User: The target is a zinc finger CGNR domain-containing protein from Nocardiaceae.

Target sequence: MQVVLDDYVVGASFATDLVNTSPRVWVEAGDALRDPQALHDLLDEHGLSPDALRNGRRLTGGELADVQALREEIRSILDAPTSDELVDRTDQLLQTVPHHVRLVPDAQFDYRWNALPDRRIDLTGELTLLIGYSLLGTLRTLGYERFRPCASPTCNGVFVDTSRGGRRRYCMPALCGNRINVANHRQRQRRT

Starting minibinder: MKKKEKWRKRNKKEAKEYYKYLKKHGTKEEIKLFKEIFKQFMKSGSFLLFQFLKGIYLKVKEKN

Backbone model:
């Protein structure tokens, strides 16, 4: 999977959806990354083709667990109280994957900065490079105000707003924008 | 692209099966919640909305 430093939208969008699979956001449903197929589908939704999954290789339960752990590290970055802390936490995560940057020509022969692993890396390493540089790219290009909690008062979700207008308010617009809260709905049912 | 379309079609088919199960075995409140999420999911095909529907289904199935 190619990590181009200037192409931050896909990785930021994937990071947003990834952190919101956590059971801390969706108490009623548990973990939305419930099995390897769920993670395959999430990767496909974002058009991601990790080298670790080439030739139809299936995710293992261990790899799923590693991505769930990475999700919590990414959440810690998105919870950063300042832009400086966001940078520091992201840099600490990126340092766990030995890598370097180099110019690589695209299809139009324009050189682009790429993050390349120093050696063969696993799925978690590929996602770390993509997400880490996408969050830094978003911060640099769009600003820290694009890193937001969900505006729904009963939702624990967070997101990174890469939209042109910069006016996204909800981690899941279709769900949280319609004021649906699964946990609150279950609590009211139990009390009656 | 084409892979994205295949799993969305699969997930929409499964969500309809979950809805049939919910109509038969869910409480009135569970069915209402499922239906609201289901309407949004059928429009978008969102991964997270599908997983929310599946989560509701699995919880109802577990208690029955």
């Amino acid at each position: 999977m190619q990590v181009v430093l200037d192409d931050y939208v896909v990785g930021a969008s994937f990071a947003t959806d990834l952190v919101n699979t956590s059971p801390r956001v969706w108490v009623e449903a548990g973990d939305a990354l419930r099995d390897p197929q769920a993670l395959h589908d999430l990767l496909d939704e974002h058009g991601l083709s990790p080298d670790a999954l080439r030739n139809g290789r299936r995710l293992t339960g261990g790899e799923l667990a590693d991505v769930q752990a990475l999700r919590e590290e990414i959440r810690s970055i998105l919870d950063a109280p300042t832009s400086d802390e966001l940078v520091d936490r992201t840099d600490q995560l990126l340092q766990t994957v030995p890598h370097h940057v180099r110019l690589v020509p695209d299809a139009q022969f324009d050189y682009r900065w790429n993050a390349l692993p120093d050696r063969r890396i696993d799925l978690t390493g590929e996602l770390t490079l993509l997400i880490g540089y996408s969050l830094l790219g978003t911060l640099r290009t769009l600003g820290y105000e694009r890193f937001r909690p969900c505006a729904s008062p009963t939702c624990n979700g967070v997101f990174v707003d890469t939209s042109r207008g910069g006016r996204r308010r909800y981690c899941m617009p279709a769900l949280c924008g319609n004021r649906i809260n699964v946990a609150n709905h279950r609590q009211r049912q139990r009390r009656t | 692209m084409k892979k994205k379309e295949k799993w969305r079609k699969r997930n929409k088919k499964e969500a309809k099966e979950y809805y049939k199960y919910l109509k038969k075995h869910g409480t009135k409140e569970e069915i209402k919640l499922f239906k609201e999420i289901f309407k949004q999911f059928m429009k978008s095909g969102s991964f997270l909305l599908f997983q929310f529907l599946k989560g509701i289904y699995l919880k109802v199935k577990e208690k029955n």

Every structure and effect here comes from computed predictions, not measurements.

How does binding shift, if at all, when the binder gets Phe47→Leu and Gln51→Asn?

Expert: Predicted binding shifts sharply downward. Both positions lie in the binder's third helix. Phe47 rests against the target's Ala38, Asp41 and Leu42, with a backbone hydrogen bond to Glu45, while Gln51 touches Ala32 and hydrogen-bonds to Arg34. The mutant cannot be placed reliably on the target. Shorter side chains may fail to reach these partners, but neither swap can be blamed alone. The starting design remains the template.

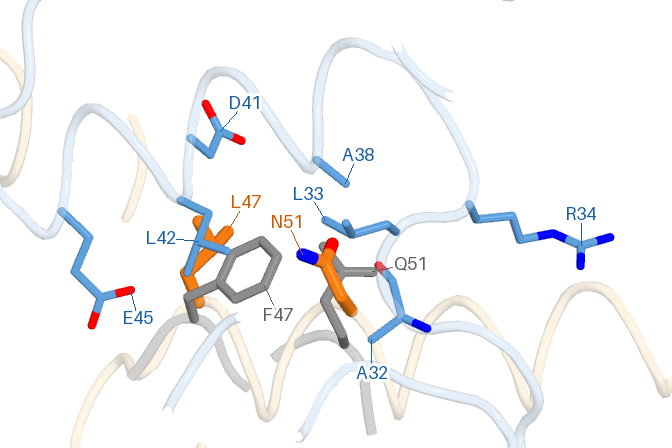
Phe47→Leu and Gln51→Asn near the target's Arg34, Ala38 and Leu42, with old side chains gray, new ones orange and target residues blue. Here and below, any dashes link polar atoms that lie close in one sampled model; the text follows the consensus of the predictions, so the two can differ.

User: Evaluate the effect of Gln40→Ile with Lys59→Glu on affinity.

Expert: Predicted affinity decreases, so both are dropped. In the second helix, Ile40 meets the target's Ala174 just as glutamine does. In the third, Lys59 lies against the target's Glu28 and hydrogen-bonds to its backbone, whereas Glu59 forms a salt bridge with Arg186 instead. That may be a poor trade, though the isoleucine could also contribute.

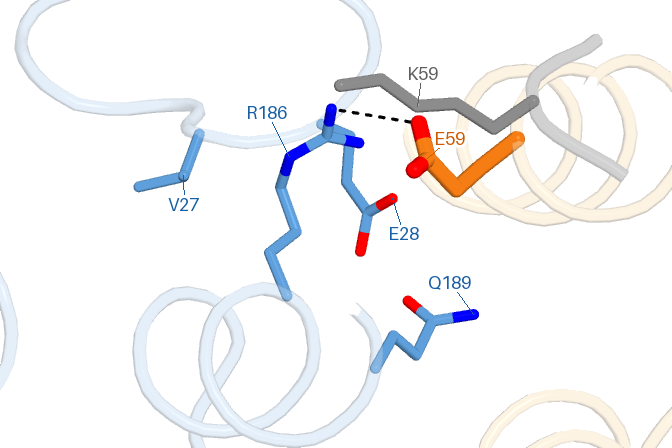
Lys59→Glu with the target's Val27, Glu28 and Arg186.

User: Does Ile37→Met make the association less stable?

Expert: No, modelled stability is about the same. Either hydrophobic side chain reaches from the second helix to the target's Leu175. The binder's Phe52 loses touch with that leucine at no evident cost. The template keeps isoleucine.

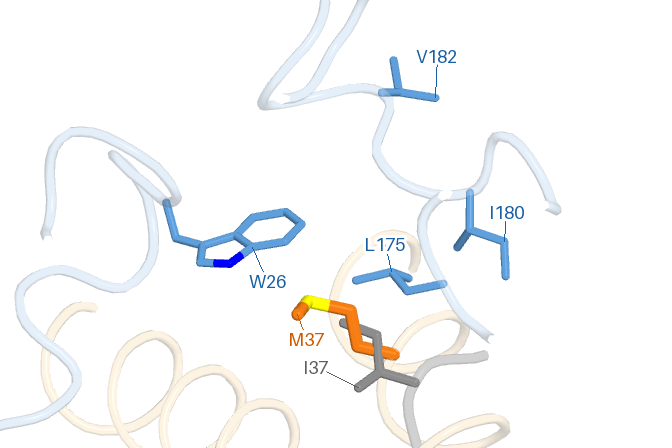
Ile37→Met beside the target's Trp26, Leu175 and Ile180.

User: Does Leu58→Pro do anything to binding?

Expert: Yes, it greatly weakens predicted binding and is discarded. Leu58, in the third helix, leans on the target's Arg34, while proline finds no lasting partner. The binder shifts, and its Gln51 hydrogen bond and Lys54 contact with Arg34 disappear, as does the contact between its Glu36 and the target's Ile180. New contacts with the target's Trp26 and His185 do not compensate. Proline lacks the backbone NH a helix needs, so it probably distorts this stretch.

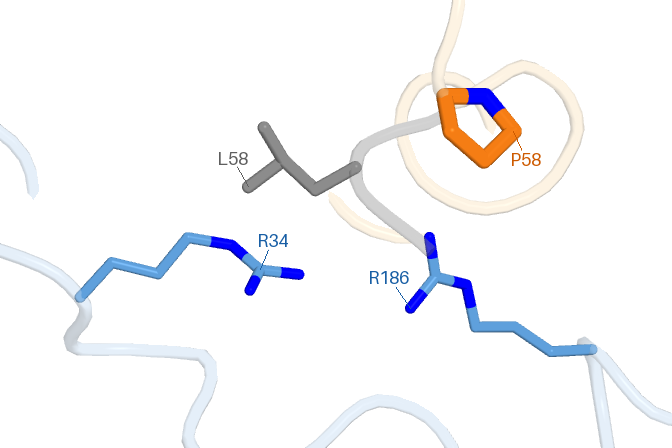
Leu58→Pro with the target's Arg34 and Arg186.

User: Is Lys59→Glu alone worth synthesizing for tighter binding?

Expert: No, it is expected to bind worse. The hold on the target's Glu28 is lost, and Glu59 only grazes Arg186, although the binder's Glu30 picks up His185. This swap is therefore costly even without Ile40, plausibly because it removes a hydrogen-bond donor and puts negative charge near an acidic loop residue. Lysine stays.

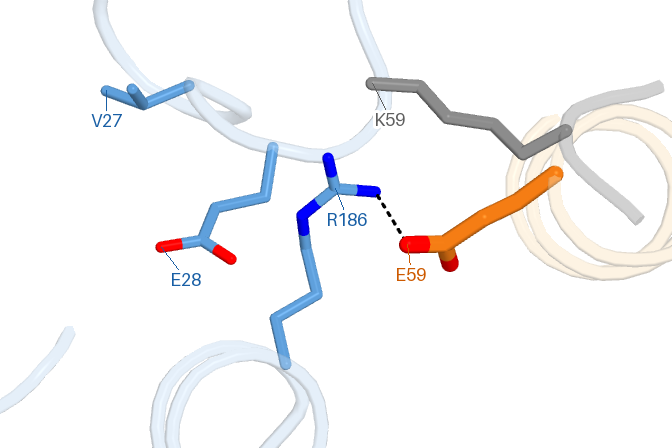
Lys59→Glu alone, near the target's Val27, Glu28 and Arg186.

User: How does binding shift with Lys3→Arg and Phe52→Leu?

Expert: It hardly shifts in the prediction. In the first helix, Lys3 only brushes the target's Asp44, whereas arginine forms a salt bridge with it. In the third, Leu52 keeps phenylalanine's contact with the target's Trp26 but exchanges Leu175 for Ala29. The effects could be small or could cancel, and neither swap is kept.

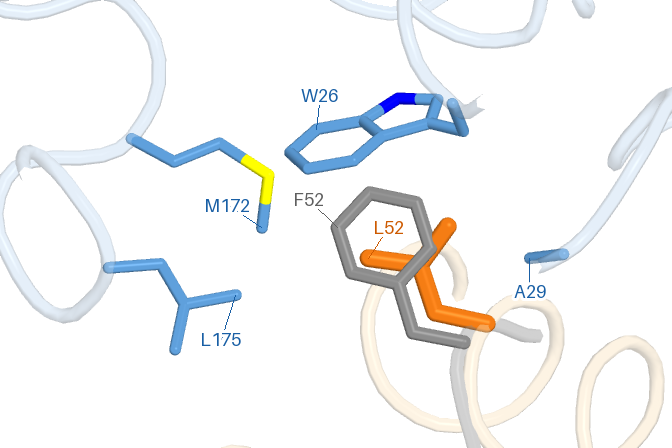
Phe52→Leu among the target's Trp26, Ala29, Met172 and Leu175.

User: What is the effect of Glu29→Thr on affinity?

Expert: There is no discernible effect on computed affinity. Glu29, in the second helix, rests on the target's His185, which the shorter threonine scarcely reaches. That contact seems to matter little, and the template is unchanged.

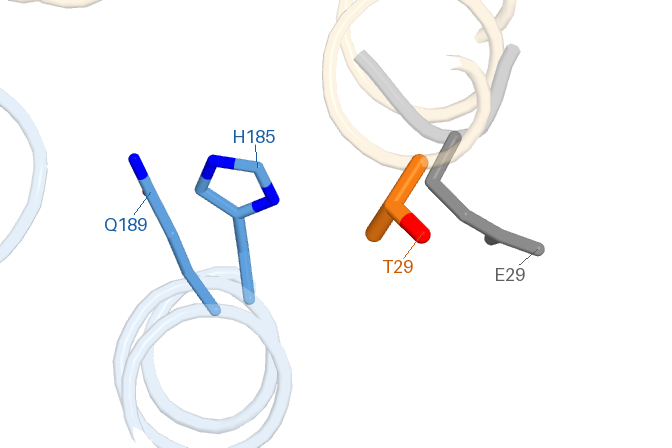
Glu29→Thr near the target's His185 and Gln189.

User: Does Phe47→Tyr make the association less stable?

Expert: Yes, the association is predicted to become less stable. Tyrosine still sits against the target's Ala38, Asp41 and Leu42 and adds a hydrogen bond to the Ala38 backbone, while the backbone bond to Glu45 gives way to simple contact. Perhaps the new bond does not repay the cost of taking a hydroxyl out of water into a partly hydrophobic site. Phenylalanine stays.

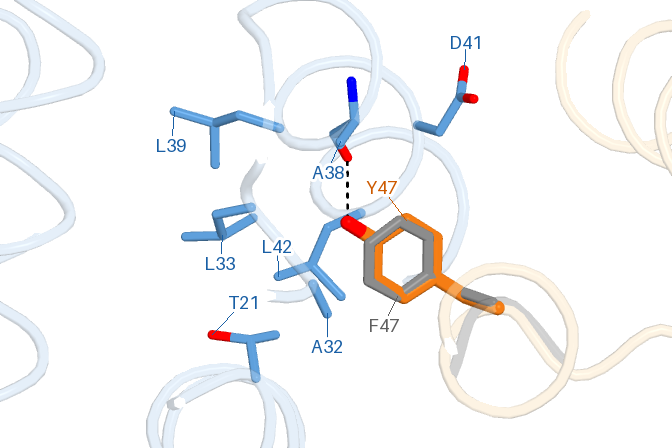
Phe47→Tyr among the target's Ala38, Asp41 and Leu42.

User: Does Lys3→Gln do anything to binding?

Expert: Not really, it is neutral in the model and is not adopted. Lysine's faint contact with the target's Asp44 vanishes with glutamine, suggesting that this charge contributes little.

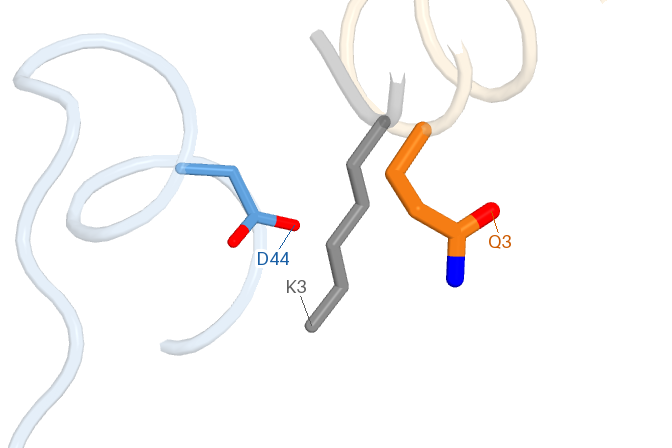
Lys3→Gln near the target's Asp44.

User: Is Trp7→Arg with Leu33→Gln worth synthesizing for tighter binding?

Expert: Yes, likely worth it, as predicted binding improves. Trp7, in the first helix, lies across the target's acidic Asp41, Asp44 and Glu45. Arginine still touches Asp41 and forms salt bridges with Asp44 and Glu45. In the second helix, Leu33 meets the target's Val182, whereas Gln33 meets Glu28. The binder gives up Arg10's salt bridge to Asp41 and Phe47's backbone bond to Glu45. Charge matching at position 7 is an appealing explanation, but the swaps are not separated. This mutant becomes the template.

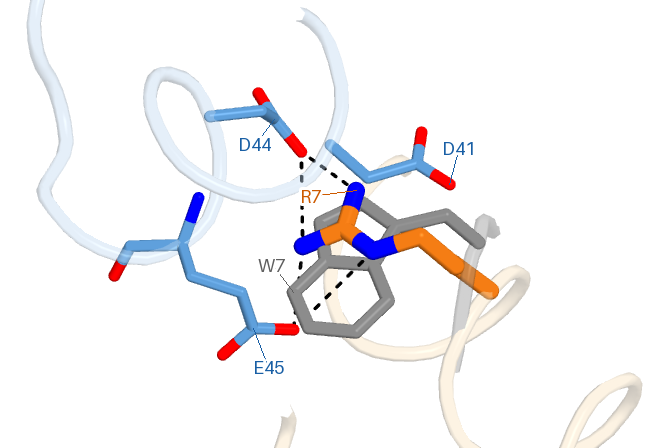
Trp7→Arg facing the target's Asp41, Asp44 and Glu45.

User: How does binding shift with Glu36→Met and Gln51→Met?

Expert: It shifts far downward in the prediction, and both are rejected. Position 36, in the second helix, has no steady partner in this template or the mutant. Met51 nestles against the target's Ala32, Ala38 and Leu42 but loses glutamine's hydrogen bonds to Arg34. The binder's Arg7, Leu48 and Lys59 also lose contacts with Asp41, Asp17 and Val27, respectively. Hydrophobic contact seems a poor substitute for the bonds to Arg34, although Met36 may share the blame.

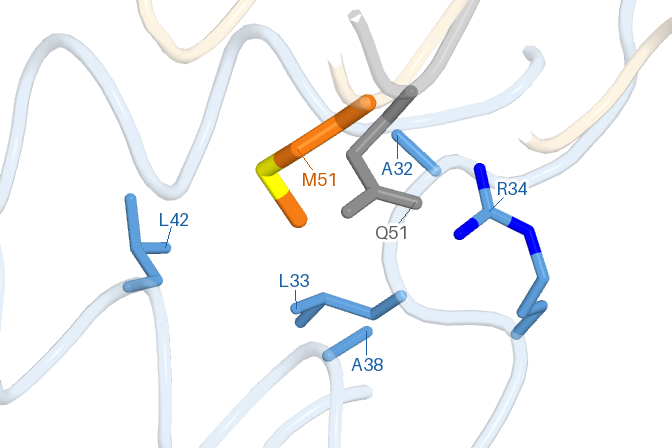
Gln51→Met with the target's Ala32, Arg34, Ala38 and Leu42.

User: Evaluate the effect of Lys32→Glu on affinity.

Expert: Predicted affinity is essentially unchanged, which fits a second-helix position where neither residue holds on to the target. The binder's Lys54 comes close to the target's similarly charged Arg34, without a noticeable penalty. The template keeps Lys32.

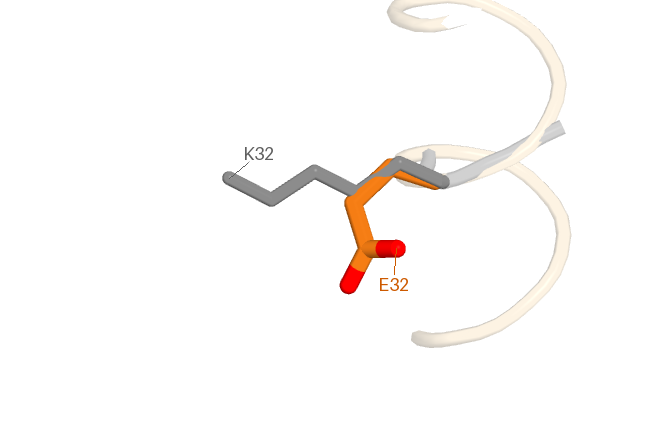
Lys32→Glu, with no target residue close enough to draw.

User: Do Arg8→Lys and Phe47→Trp make the association less stable?

Expert: No, computed stability is about the same. In the first helix, Lys8 loses arginine's salt bridge to the target's Glu45. Trp47 keeps phenylalanine's partners and extends to the target's Thr21 and Glu45, while the binder's Lys54 again nears Arg34. A gain might offset a loss, but the site apparently has room for a larger ring, so bulk is unlikely to explain the tyrosine result. Neither swap is carried forward.

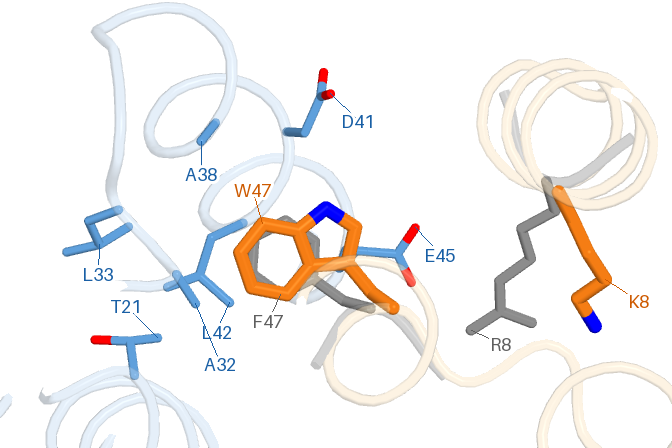
Phe47→Trp and Arg8→Lys with the target's Thr21, Ala38, Leu42 and Glu45.

User: Does Ile37→Tyr do anything to binding?

Expert: Not really, it is predicted to be neutral. In this template Ile37 touches the target's Trp26. Tyrosine meets Leu175 and Ile180 instead, and the binder's Gln40 loses Ala174. As with methionine, one hydrophobic arrangement seems about as good as another, so isoleucine stays.

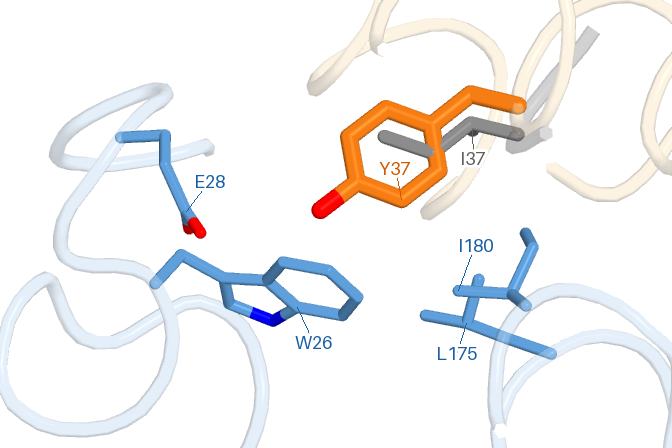
Ile37→Tyr among the target's Trp26, Leu175 and Ile180.

User: Is Lys4→Arg worth synthesizing for tighter binding?

Expert: Probably not, since modelled binding looks unchanged. Both positive side chains reach from the first helix to the target's Glu45 and hydrogen-bond to its backbone. The template retains lysine.

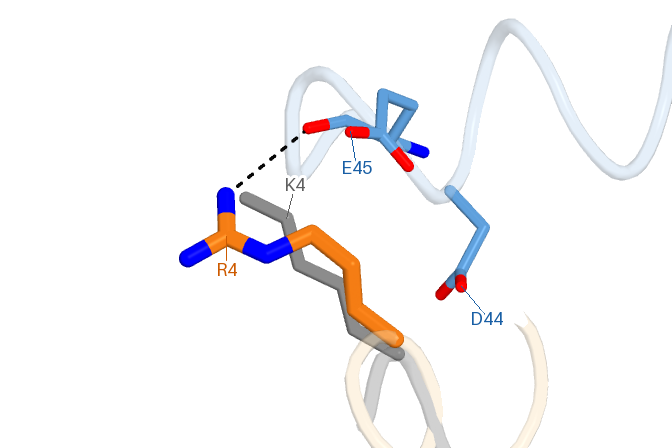
Lys4→Arg beside the target's Asp44 and Glu45.

User: How does binding shift with Gln33→Ile and Phe52→Glu?

Expert: Predicted binding shifts downward, so neither is kept. Position 33 leaves the target's Glu28 for His185. Phe52 in this template touches the target's Trp26, Ala29 and Met172, but glutamate keeps only Trp26. The binder's Lys59 also loses a hydrogen bond to the Val27 backbone. A charge beside these nonpolar residues may be unfavorable, or losing Gln33 may be responsible.

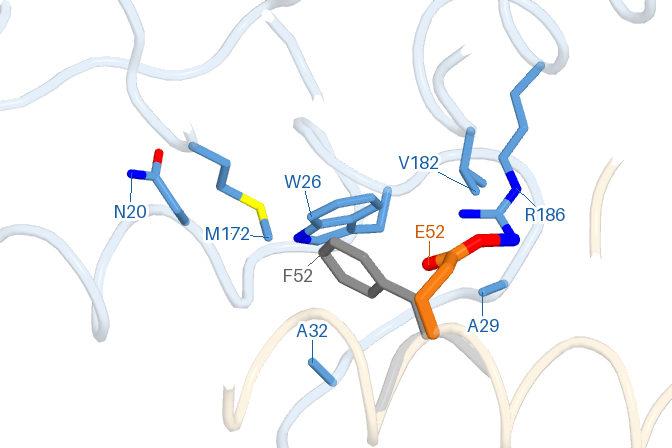
Phe52→Glu among the target's Trp26, Ala29 and Met172.

User: What is the effect of Phe52→Ser on affinity?

Expert: Predicted affinity increases, and this mutant becomes the template. Serine also keeps only the target's Trp26, and the bond from the binder's Lys59 to Val27 again disappears, so those losses alone do not explain the previous mutant. This time the binder's Glu36 settles against the target's Leu175 and Arg179, forming a salt bridge with the arginine. A small, uncharged residue at 52 may let the second helix sit more favorably.

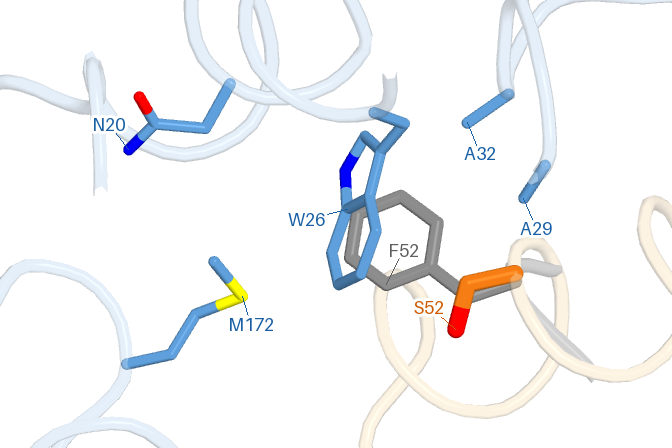
Phe52→Ser among the target's Trp26, Ala29 and Met172.

User: Which design is best overall, and what does this target want from a binder?

Expert: The best carries Trp7→Arg, Leu33→Gln and Phe52→Ser. It is predicted to bind far better than the starting design, with a confidently modelled interface.

Final sequence: MKKKEKRRKRNKKEAKEYYKYLKKHGTKEEIKQFKEIFKQFMKSGSFLLFQSLKGIYLKVKEKN

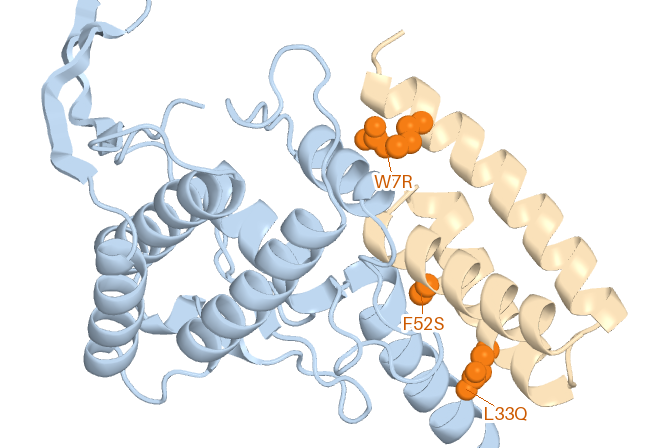
The whole final complex, with the target pale blue, the binder pale orange and the side chains that differ from the start as orange spheres.

The predictions favor positive side chains on the first helix, at 4, 7 and 8, facing the target's Asp41, Asp44 and Glu45, though Arg7's benefit is seen only together with Gln33. On the second helix, they favor Glu36 paired with the target's Arg179 and accept several largely hydrophobic residues at 37, near Leu175. Positions 3, 29 and 32 appear tolerant.

The third helix carries much of the interface. There the predictions favor phenylalanine at 47, or possibly tryptophan, against the target's Ala38 and Leu42, glutamine at 51 to hydrogen-bond with Arg34, small uncharged serine at 52 beside Trp26, and lysine at 59 against Glu28. The binder's Leu48 and Leu49 also make contact, with Met172 and Leu175 among their partners, but are never varied.

The predictions argue against tyrosine at 47, proline at 58 and glutamate at 59. Replacing Gln51 and putting glutamate at 52 also look risky, although that evidence comes only from paired swaps.